# Tuning a minibinder against a UbiD family decarboxylase

The starting design, a 64-residue minibinder, sat with its second strand alongside a strand of the target, a UbiD family decarboxylase from Thalassospira. Everything said here about structures and binding was computed rather than measured.

Target sequence: MPYRDAFVSVLKAISRAFDIVESEGHPRPVVVGGAAVELYTQGAIVSGDIDVVTPWQEALETALERVGFERSIGFGAFARGFQHPDLGFGIEVVGSALMEGSADQDRLLIVDLDEHSNVTFIAIEDLIADRMGQYDAPPNMREDMLEQAAALLKLAENLDNAYLDKRIREETAGDFGLEFLEEYVNAQNNS

Starting binder: MKKWEEISSKKFEDYEEIIKFLKKKGIKVPKYPNSETARAFLDEETGSFVFVHKKKATIYKLIE

Modelled complex:
């Protein structure tokens, strides 16, 4: 099994919550961020949290409770996420639109975990662009965001290079493009 | 450190041929889209992760 058992299990659990949200007439929520990195890197880069985008946050949160997640009770302003007590994953709604509306909803990836479970993920191009944007943002998110973007580029198949370059430039205010990331990856491969 | 190895990557004329190919490999095929939407699935029994996009099917398998 290339993924951790807990990762597969938590994806199956959120699939059930996403099914409930859809049965109520809402669009299926989309997984973004570190969990999408774990998926696309074939488990090489792991995450302890699942970030989700949906305009229907209350509907999703109610569904999460029905499938065994518990609202995080912690410090700070009102808990913004849920925890699965047995699986050790947190889940949080981080937005109502993919990349503030910049991500193309027609490019999503659907992952089937079994005959009854599936999870929708942000497109790899948009995920790479997000990581590049975080690398570029003041204060810099450190080299780990660039390393994640590089790992994604190395493993990606069927990339739309024109779309990817556009999204990187949008997320980095023109500071970077696809050529920069390709050069970075090439330098790693020659080391 | 676990590694996935790409063991096959082929373009097909239609999605039905992809399903037949995967079934011949002993890989379970859940509900399959017939569109350009990217789709992937995990087959735990064979240790396979299959990615399908634009009539191209790529099979990754865990190397022990």
């Amino acid at each position: 099994m290339p993924y951790r058992d807990a990762f597969v299990s938590v994806l199956k659990a959120i699939s059930r919550a996403f099914d409930i949200v859809e049965s109520e007439g809402h669009p299926r929520p989309v997984v973004v961020g570190g969990a999408a990195v774990e998926l696309y890197t074939q488990g090489a880069i792991v995450s302890g949290d699942i970030d989700v985008v949906t305009p229907w946050q209350e509907a999703l949160e109610t569904a999460l409770e029905r499938v065994g997640f518990e609202r995080s009770i912690g410090f700070g302003a009102f808990a913004r996420g849920f925890q699965h007590p047995d699986l050790g994953f947190g889940i949080e709604v981080v937005g109502s639109a993919l990349m503030e509306g910049s991500a193309d909803q027609d490019r999503l990836l659907i992952v089937d975990l079994d005959e009854h479970s599936n999870v929708t993920f942000i497109a790899i191009e948009d995920l790479i662009a997000d990581r590049m944007g975080q690398y570029d943002a003041p204060p810099n998110m450190r080299e780990d965001m660039l390393e994640q973007a590089a790992a994604l580029l190395k493993l990606a198949e069927n990339l739309d290079n024109a779309y990817l370059d556009k999204r990187i430039r949008e997320e980095t205010a023109g500071d970077f493009g696809l050529e920069f990331l390709e050069e970075y990856v090439n330098a790693q491969n020659n080391s | 450190m676990k590694k996935w190895e790409e063991i096959s990557s082929k373009k097909f004329e239609d999605y039905e041929e992809i399903i037949k190919f995967l079934k011949k490999k002993g890989i379970k095929v859940p509900k399959y889209p017939n569109s350009e939407t990217a789709r992937a699935f995990l087959d735990e029994e064979t240790g396979s992760f299959v990615f399908v996009h634009k009539k191209k099917a790529t099979i990754y398998k865990l190397i022990e």

Binder Ala38, Ala40 and Leu42 made backbone hydrogen bonds to target Ile110 and Asp112, and binder Arg39 formed a salt bridge with that aspartate. Binder Trp4, Phe49 and Leu62 rested against the target's N-terminus, while binder Lys56, Thr58 and Tyr60 met target Glu157. Each variant was made from, and compared with, the best design so far, called the template.

## The paired strand and its neighbours

The first variant combined Ala38 to Pro, His53 to Lys and Thr58 to Val. The original residues lay against target Leu109, Asn158 (marginally) and Glu157, respectively. Checked in silico, it looked like a wash, and the template stood. Pro38 kept the backbone bond and reached target Arg107, Lys53 paired with target Glu125, and Val58 still touched target Glu157. Extra contacts had brought no evident gain.

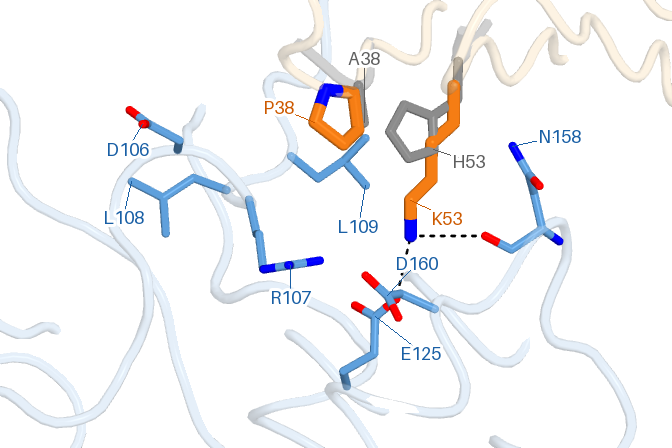
Ala38 to Pro and His53 to Lys near target Arg107, Leu109, Glu125 and Asn158, with old side chains gray, new ones orange and target residues blue. Throughout, dashed lines are the polar contacts of just the one model drawn; the text goes by what most predictions agree on, which may be fewer bonds.

Leu42 to Phe, Glu44 to Asp and Lys56 to Glu came next. Leu42 and Glu44 had touched target Met1, and Glu44 and Lys56 had formed salt bridges with target Lys12 and Glu157, respectively. The set seemed to hurt predicted binding. Both bridges vanished, as did the backbone bond from position 42 to target Asp112. Weaker strand pairing, or an acid placed near target Glu157, may have contributed.

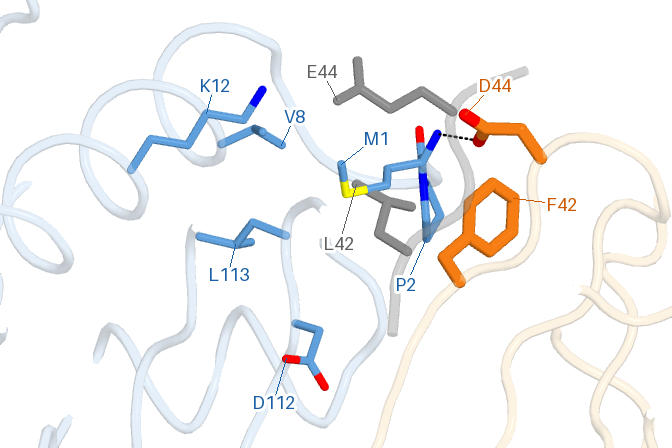
Leu42 to Phe and Glu44 to Asp near target Met1, Pro2, Lys12 and Asp112.

Trp4 to Tyr, Ala38 to Ile and Phe41 to Met replaced residues touching target Pro2 and Gln42, Leu109, and Asp112, respectively. This variant was predicted to be far less able to bind. No reliable placement emerged, so the responsible substitution could not be identified.

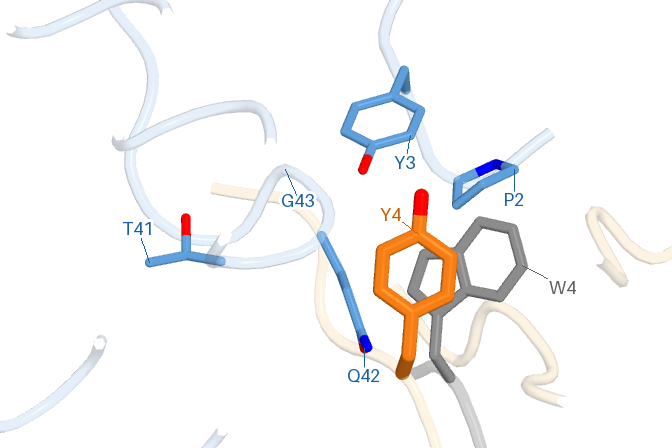
Trp4 to Tyr, overlaid on the template's pose, near target Pro2, Tyr3 and Gln42.

Ala40 to Asp altered the middle of the paired strand, where the backbone bonded to target Ile110 and Asp112. In silico, it looked like a large downgrade. The binder had no dependable pose, probably because a carboxylate would be costly to bury among the target's nearby hydrophobic side chains.

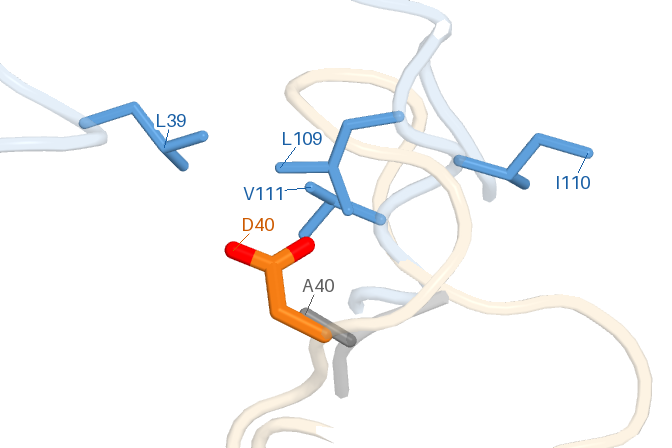
Ala40 to Asp, overlaid on the template's pose, near target Leu39, Leu109 and Val111.

Leu42 to Arg changed a residue that touched target Met1 and bonded to the backbone of target Asp112. It seemed to hurt predicted binding severely. The complex could not be modelled with confidence, suggesting that this largely nonpolar site accommodated a long, charged side chain poorly.

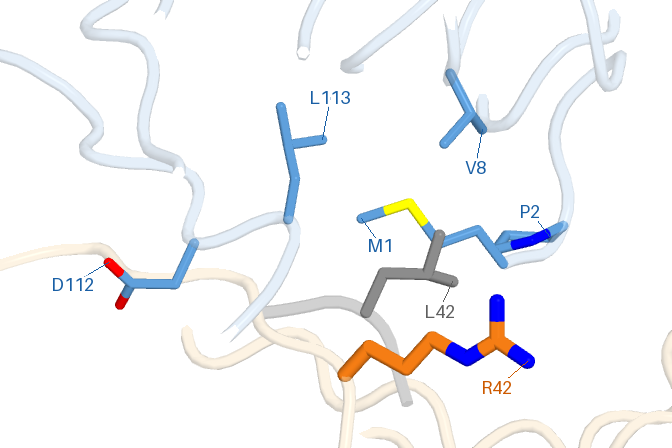
Leu42 to Arg near target Met1, Val8 and Leu113.

Ser9 to Asn accompanied Ala38 to Leu. The serine had grazed target Glu157, and the alanine had met target Leu109 and Ile110. The pair was expected to leave the binder less able to bind. Neither new residue held a consistent contact, and the backbone bond at 38 disappeared. Leucine may have been too bulky there, although it was not tested alone.

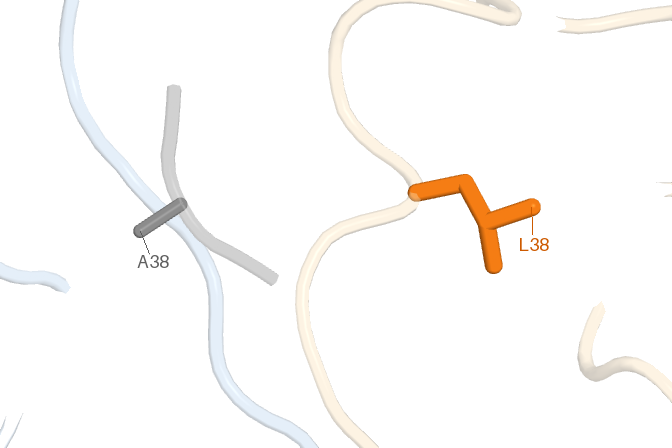
Ala38 to Leu, with the template overlaid on the variant's pose and no target residue near enough to draw.

Ala40 to Tyr put a ring at the position that paired with target Ile110 and Asp112. Computationally, it looked like a downgrade. Tyr40 kept the backbone bonds and reached target Leu39, Leu109 and Val111, but binder Ala38 and Phe51 lost their contacts with target Leu109. The ring apparently displaced its neighbours.

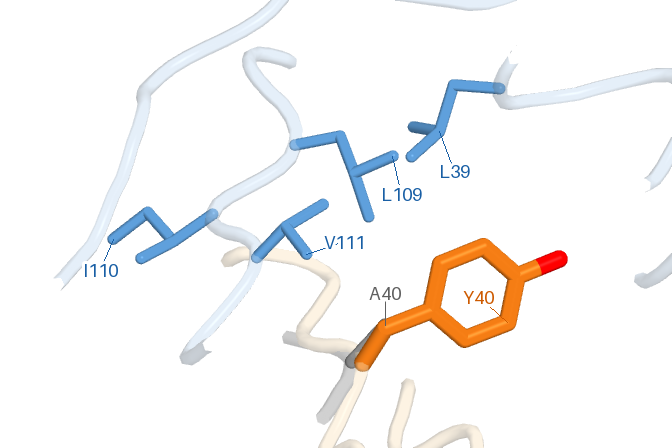
Ala40 to Tyr near target Leu39, Leu109 and Val111.

## The strand pairing and the target's N-terminus

Lys2 to Arg was combined with Ala38 to Pro. The lysine had brushed target Met1, while the alanine touched target Leu109 and bonded to target Ile110. The pair seemed to help predicted binding and became the template. Arg2 hydrogen-bonded to the backbone of target Met1, and Pro38 preserved the alanine's contacts. Proline may have stiffened the loop entering the strand, but it had also appeared in the neutral first variant, so the credit remained unassigned.

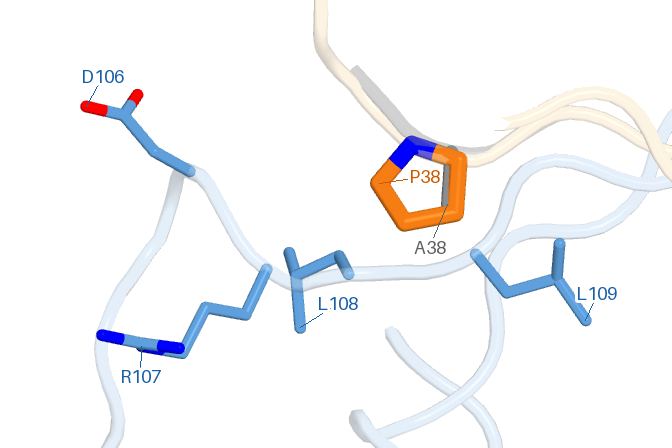
Ala38 to Pro near target Arg107, Leu108 and Leu109.

Ala40 to Leu enlarged a residue that, in this template, touched target Val111 besides making its backbone bonds. The variant was predicted to bind less well. Leu40 added contacts with target Leu39 and Leu109, but binder Trp4 and Phe49 lost target Tyr3. As with tyrosine, bulk seemed to disturb the surrounding fit.

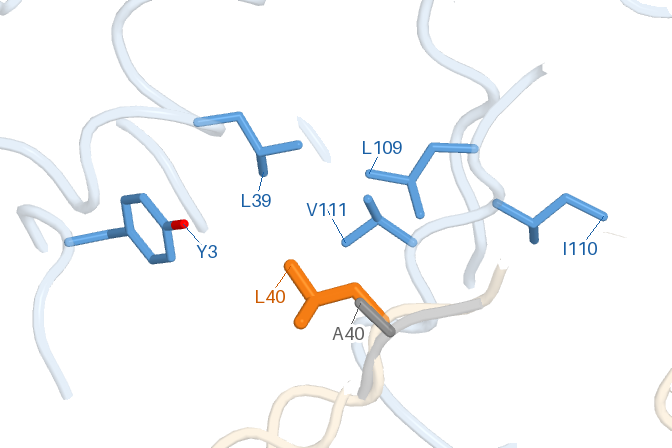
Ala40 to Leu near target Tyr3, Leu39, Leu109 and Val111.

Glu44 to Gln neutralized a loop residue that had touched target Met1 and paired with target Lys12. Checked in silico, it looked like an upgrade, and it was carried forward. Gln44 lay against target Pro2 and Tyr3 and hydrogen-bonded to the latter's backbone, while binder Trp4 gained a bond to the backbone of target Met1. An amide can donate hydrogen bonds as a carboxylate cannot, and the rearranged contacts apparently outweighed the lost salt bridge.

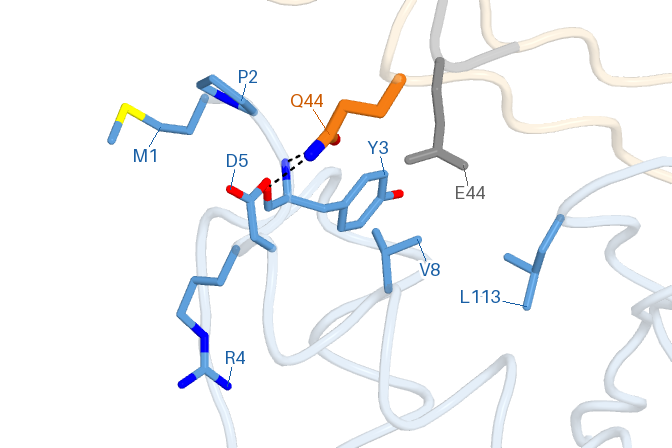
Glu44 to Gln near target Met1, Pro2 and Tyr3.

## The surrounding strands and loops

Ser9 to Asn, Leu42 to Ile and His53 to Lys were made together. Ser9 had no lasting contact, Leu42 touched target Tyr3 and Leu113, and His53 skimmed target Asn158. The set seemed to hurt predicted binding greatly. Asn9 bonded to target Glu157, and Lys53 paired with target Glu125 but approached the like charge of target Arg107. Ile42 lacked the backbone bond to target Asp112, as Phe42 had, a plausible source of the loss.

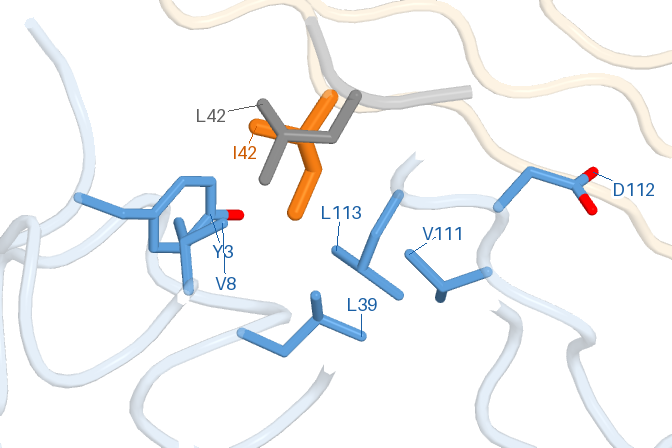
Leu42 to Ile near target Tyr3, Val111, Asp112 and Leu113.

Arg39 to Asn and Gln44 to Met replaced the salt-bridge partner of target Asp112 and the side chain beside target Pro2 and Tyr3. The variant was expected to be much less able to bind. No trustworthy pose was found. Asparagine cannot form that bridge and methionine lacks the amide, so either change might have mattered.

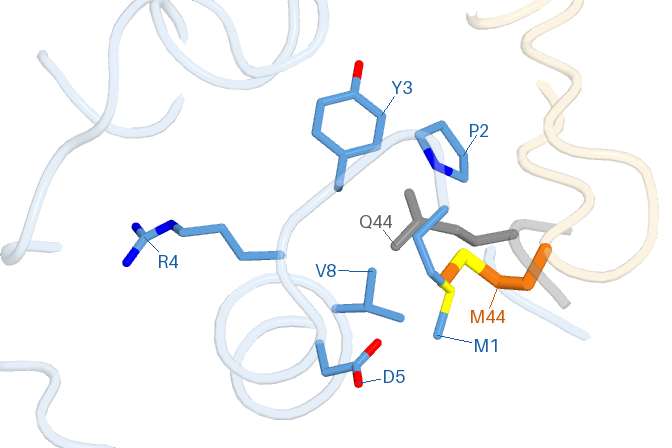
Gln44 to Met near target Met1, Pro2 and Tyr3.

Another variant carried Glu6 to Ser, Phe49 to Ile and Leu62 to Arg. Glu6 had sat near the like charge of target Glu157, Phe49 against target Tyr3, and Leu62 against target Pro2. In silico, it looked like a downgrade. The repulsion disappeared, Ile49 touched target Pro2 and Tyr3, and Arg62 bonded to target Met1. However, binder Trp4 lost target Met1 and Tyr3, which perhaps outweighed those gains.

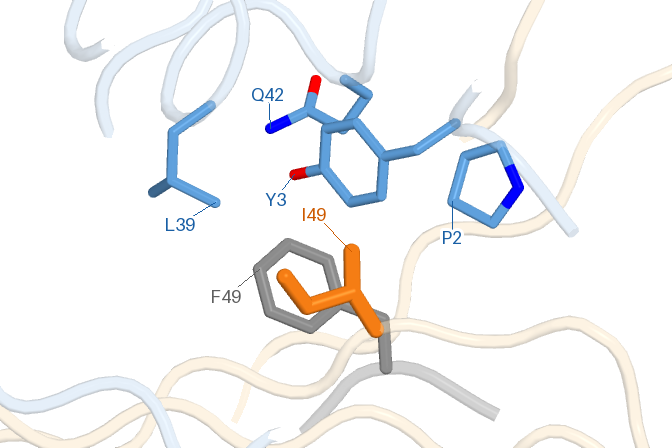
Phe49 to Ile near target Pro2, Tyr3, Leu39 and Gln42.

Phe51 to Ile and His53 to Ser shortened residues that had met target Leu109 and Glu157 and, faintly, Asn158. They seemed to hurt predicted binding badly. The binder's position became uncertain. Losing the ring's cover over target Leu109 was a possible cause, though not an isolated one.

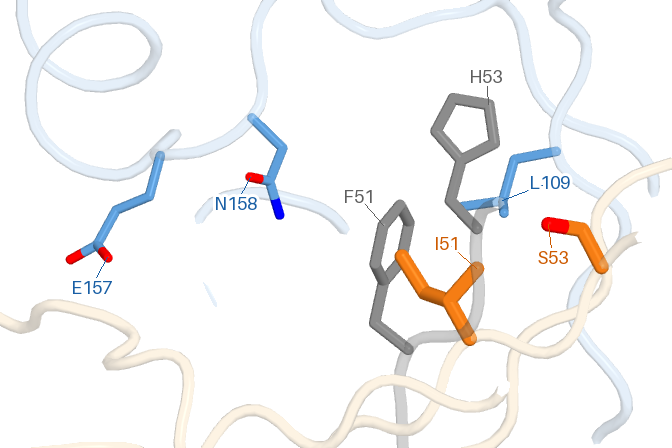
Phe51 to Ile and His53 to Ser near target Leu109, Glu157 and Asn158.

Arg2 to Glu, Lys3 to Arg and Glu36 to Asp changed peripheral residues. By then, the first two only grazed the target's N-terminus, and the third target Asp106. The variant was predicted to be better able to bind and became the template. Glu2 made a backbone-to-backbone bond with target Met1, Arg3 remained marginal, and Asp36 had no stable contact. These small changes did not clearly explain the gain.

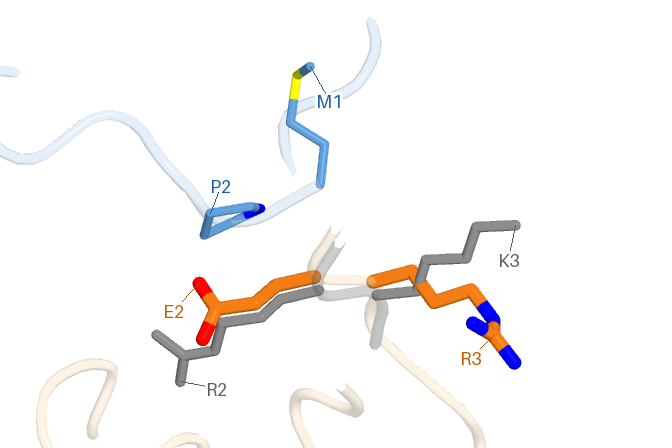
Arg2 to Glu and Lys3 to Arg near target Met1 and Pro2.

Pro30 to Arg and Leu62 to Lys replaced residues lying against target Asp114 and Glu115, and target Pro2, respectively. Computationally, the pair looked like a major downgrade, and the template was kept. Arg30 touched only target Glu115, without a salt bridge, and Lys62 scarcely reached target Met1. Binder Glu2 and Trp4 lost their bonds to that methionine, suggesting, as with Arg62, that a positive charge at 62 unsettled this region.

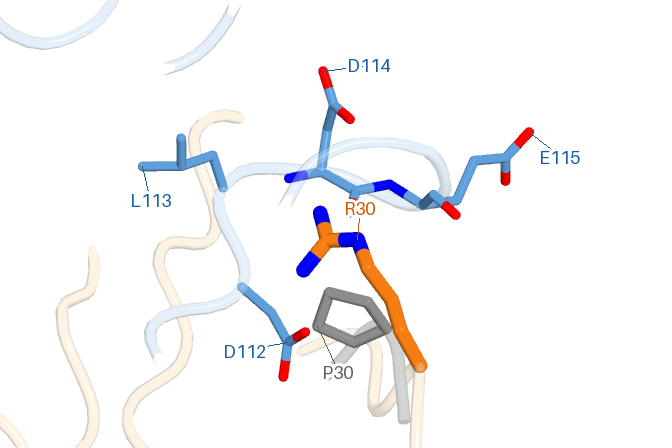
Pro30 to Arg near target Asp112, Asp114 and Glu115.

## What the target favored

The best design differed from the start by Lys2 to Glu, Lys3 to Arg, Glu36 to Asp, Ala38 to Pro and Glu44 to Gln. It was predicted to bind far better, with a confidently modelled interface.

Final binder: MERWEEISSKKFEDYEEIIKFLKKKGIKVPKYPNSDTPRAFLDQETGSFVFVHKKKATIYKLIE

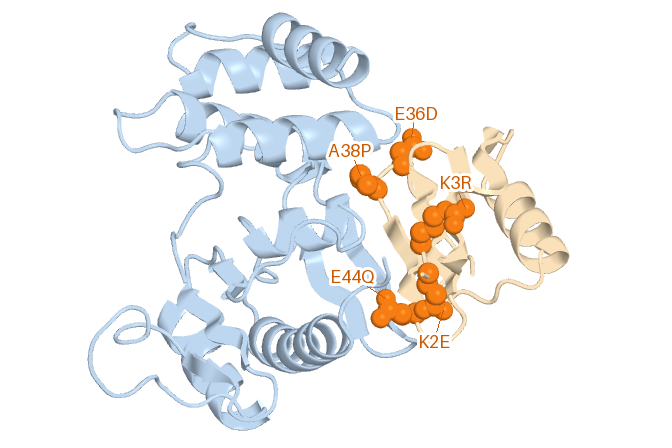
The final complex, with the target pale blue, the binder pale orange and side chains differing from the start as orange spheres.

The predictions favored intact backbone pairing between binder positions 38 to 42 and target Ile110 and Asp112. That meant a compact proline or alanine at 38, a small alanine at 40 and leucine at 42, with Arg39 supplying a salt bridge. At the target's N-terminus, they favored a neutral amide at 44.

On weaker evidence, from combined substitutions, they favored keeping aromatic residues at 4, 49 and 51, proline at 30 and leucine at 62. Binder Thr58 and Tyr60 provided hydrogen bonds to target Glu157 in the final model.

The clearest things to avoid were bulk or negative charge at 40 and arginine at 42. New side-chain contacts generally failed to improve predicted binding when they came at the expense of the strand pairing or the fit around target Tyr3.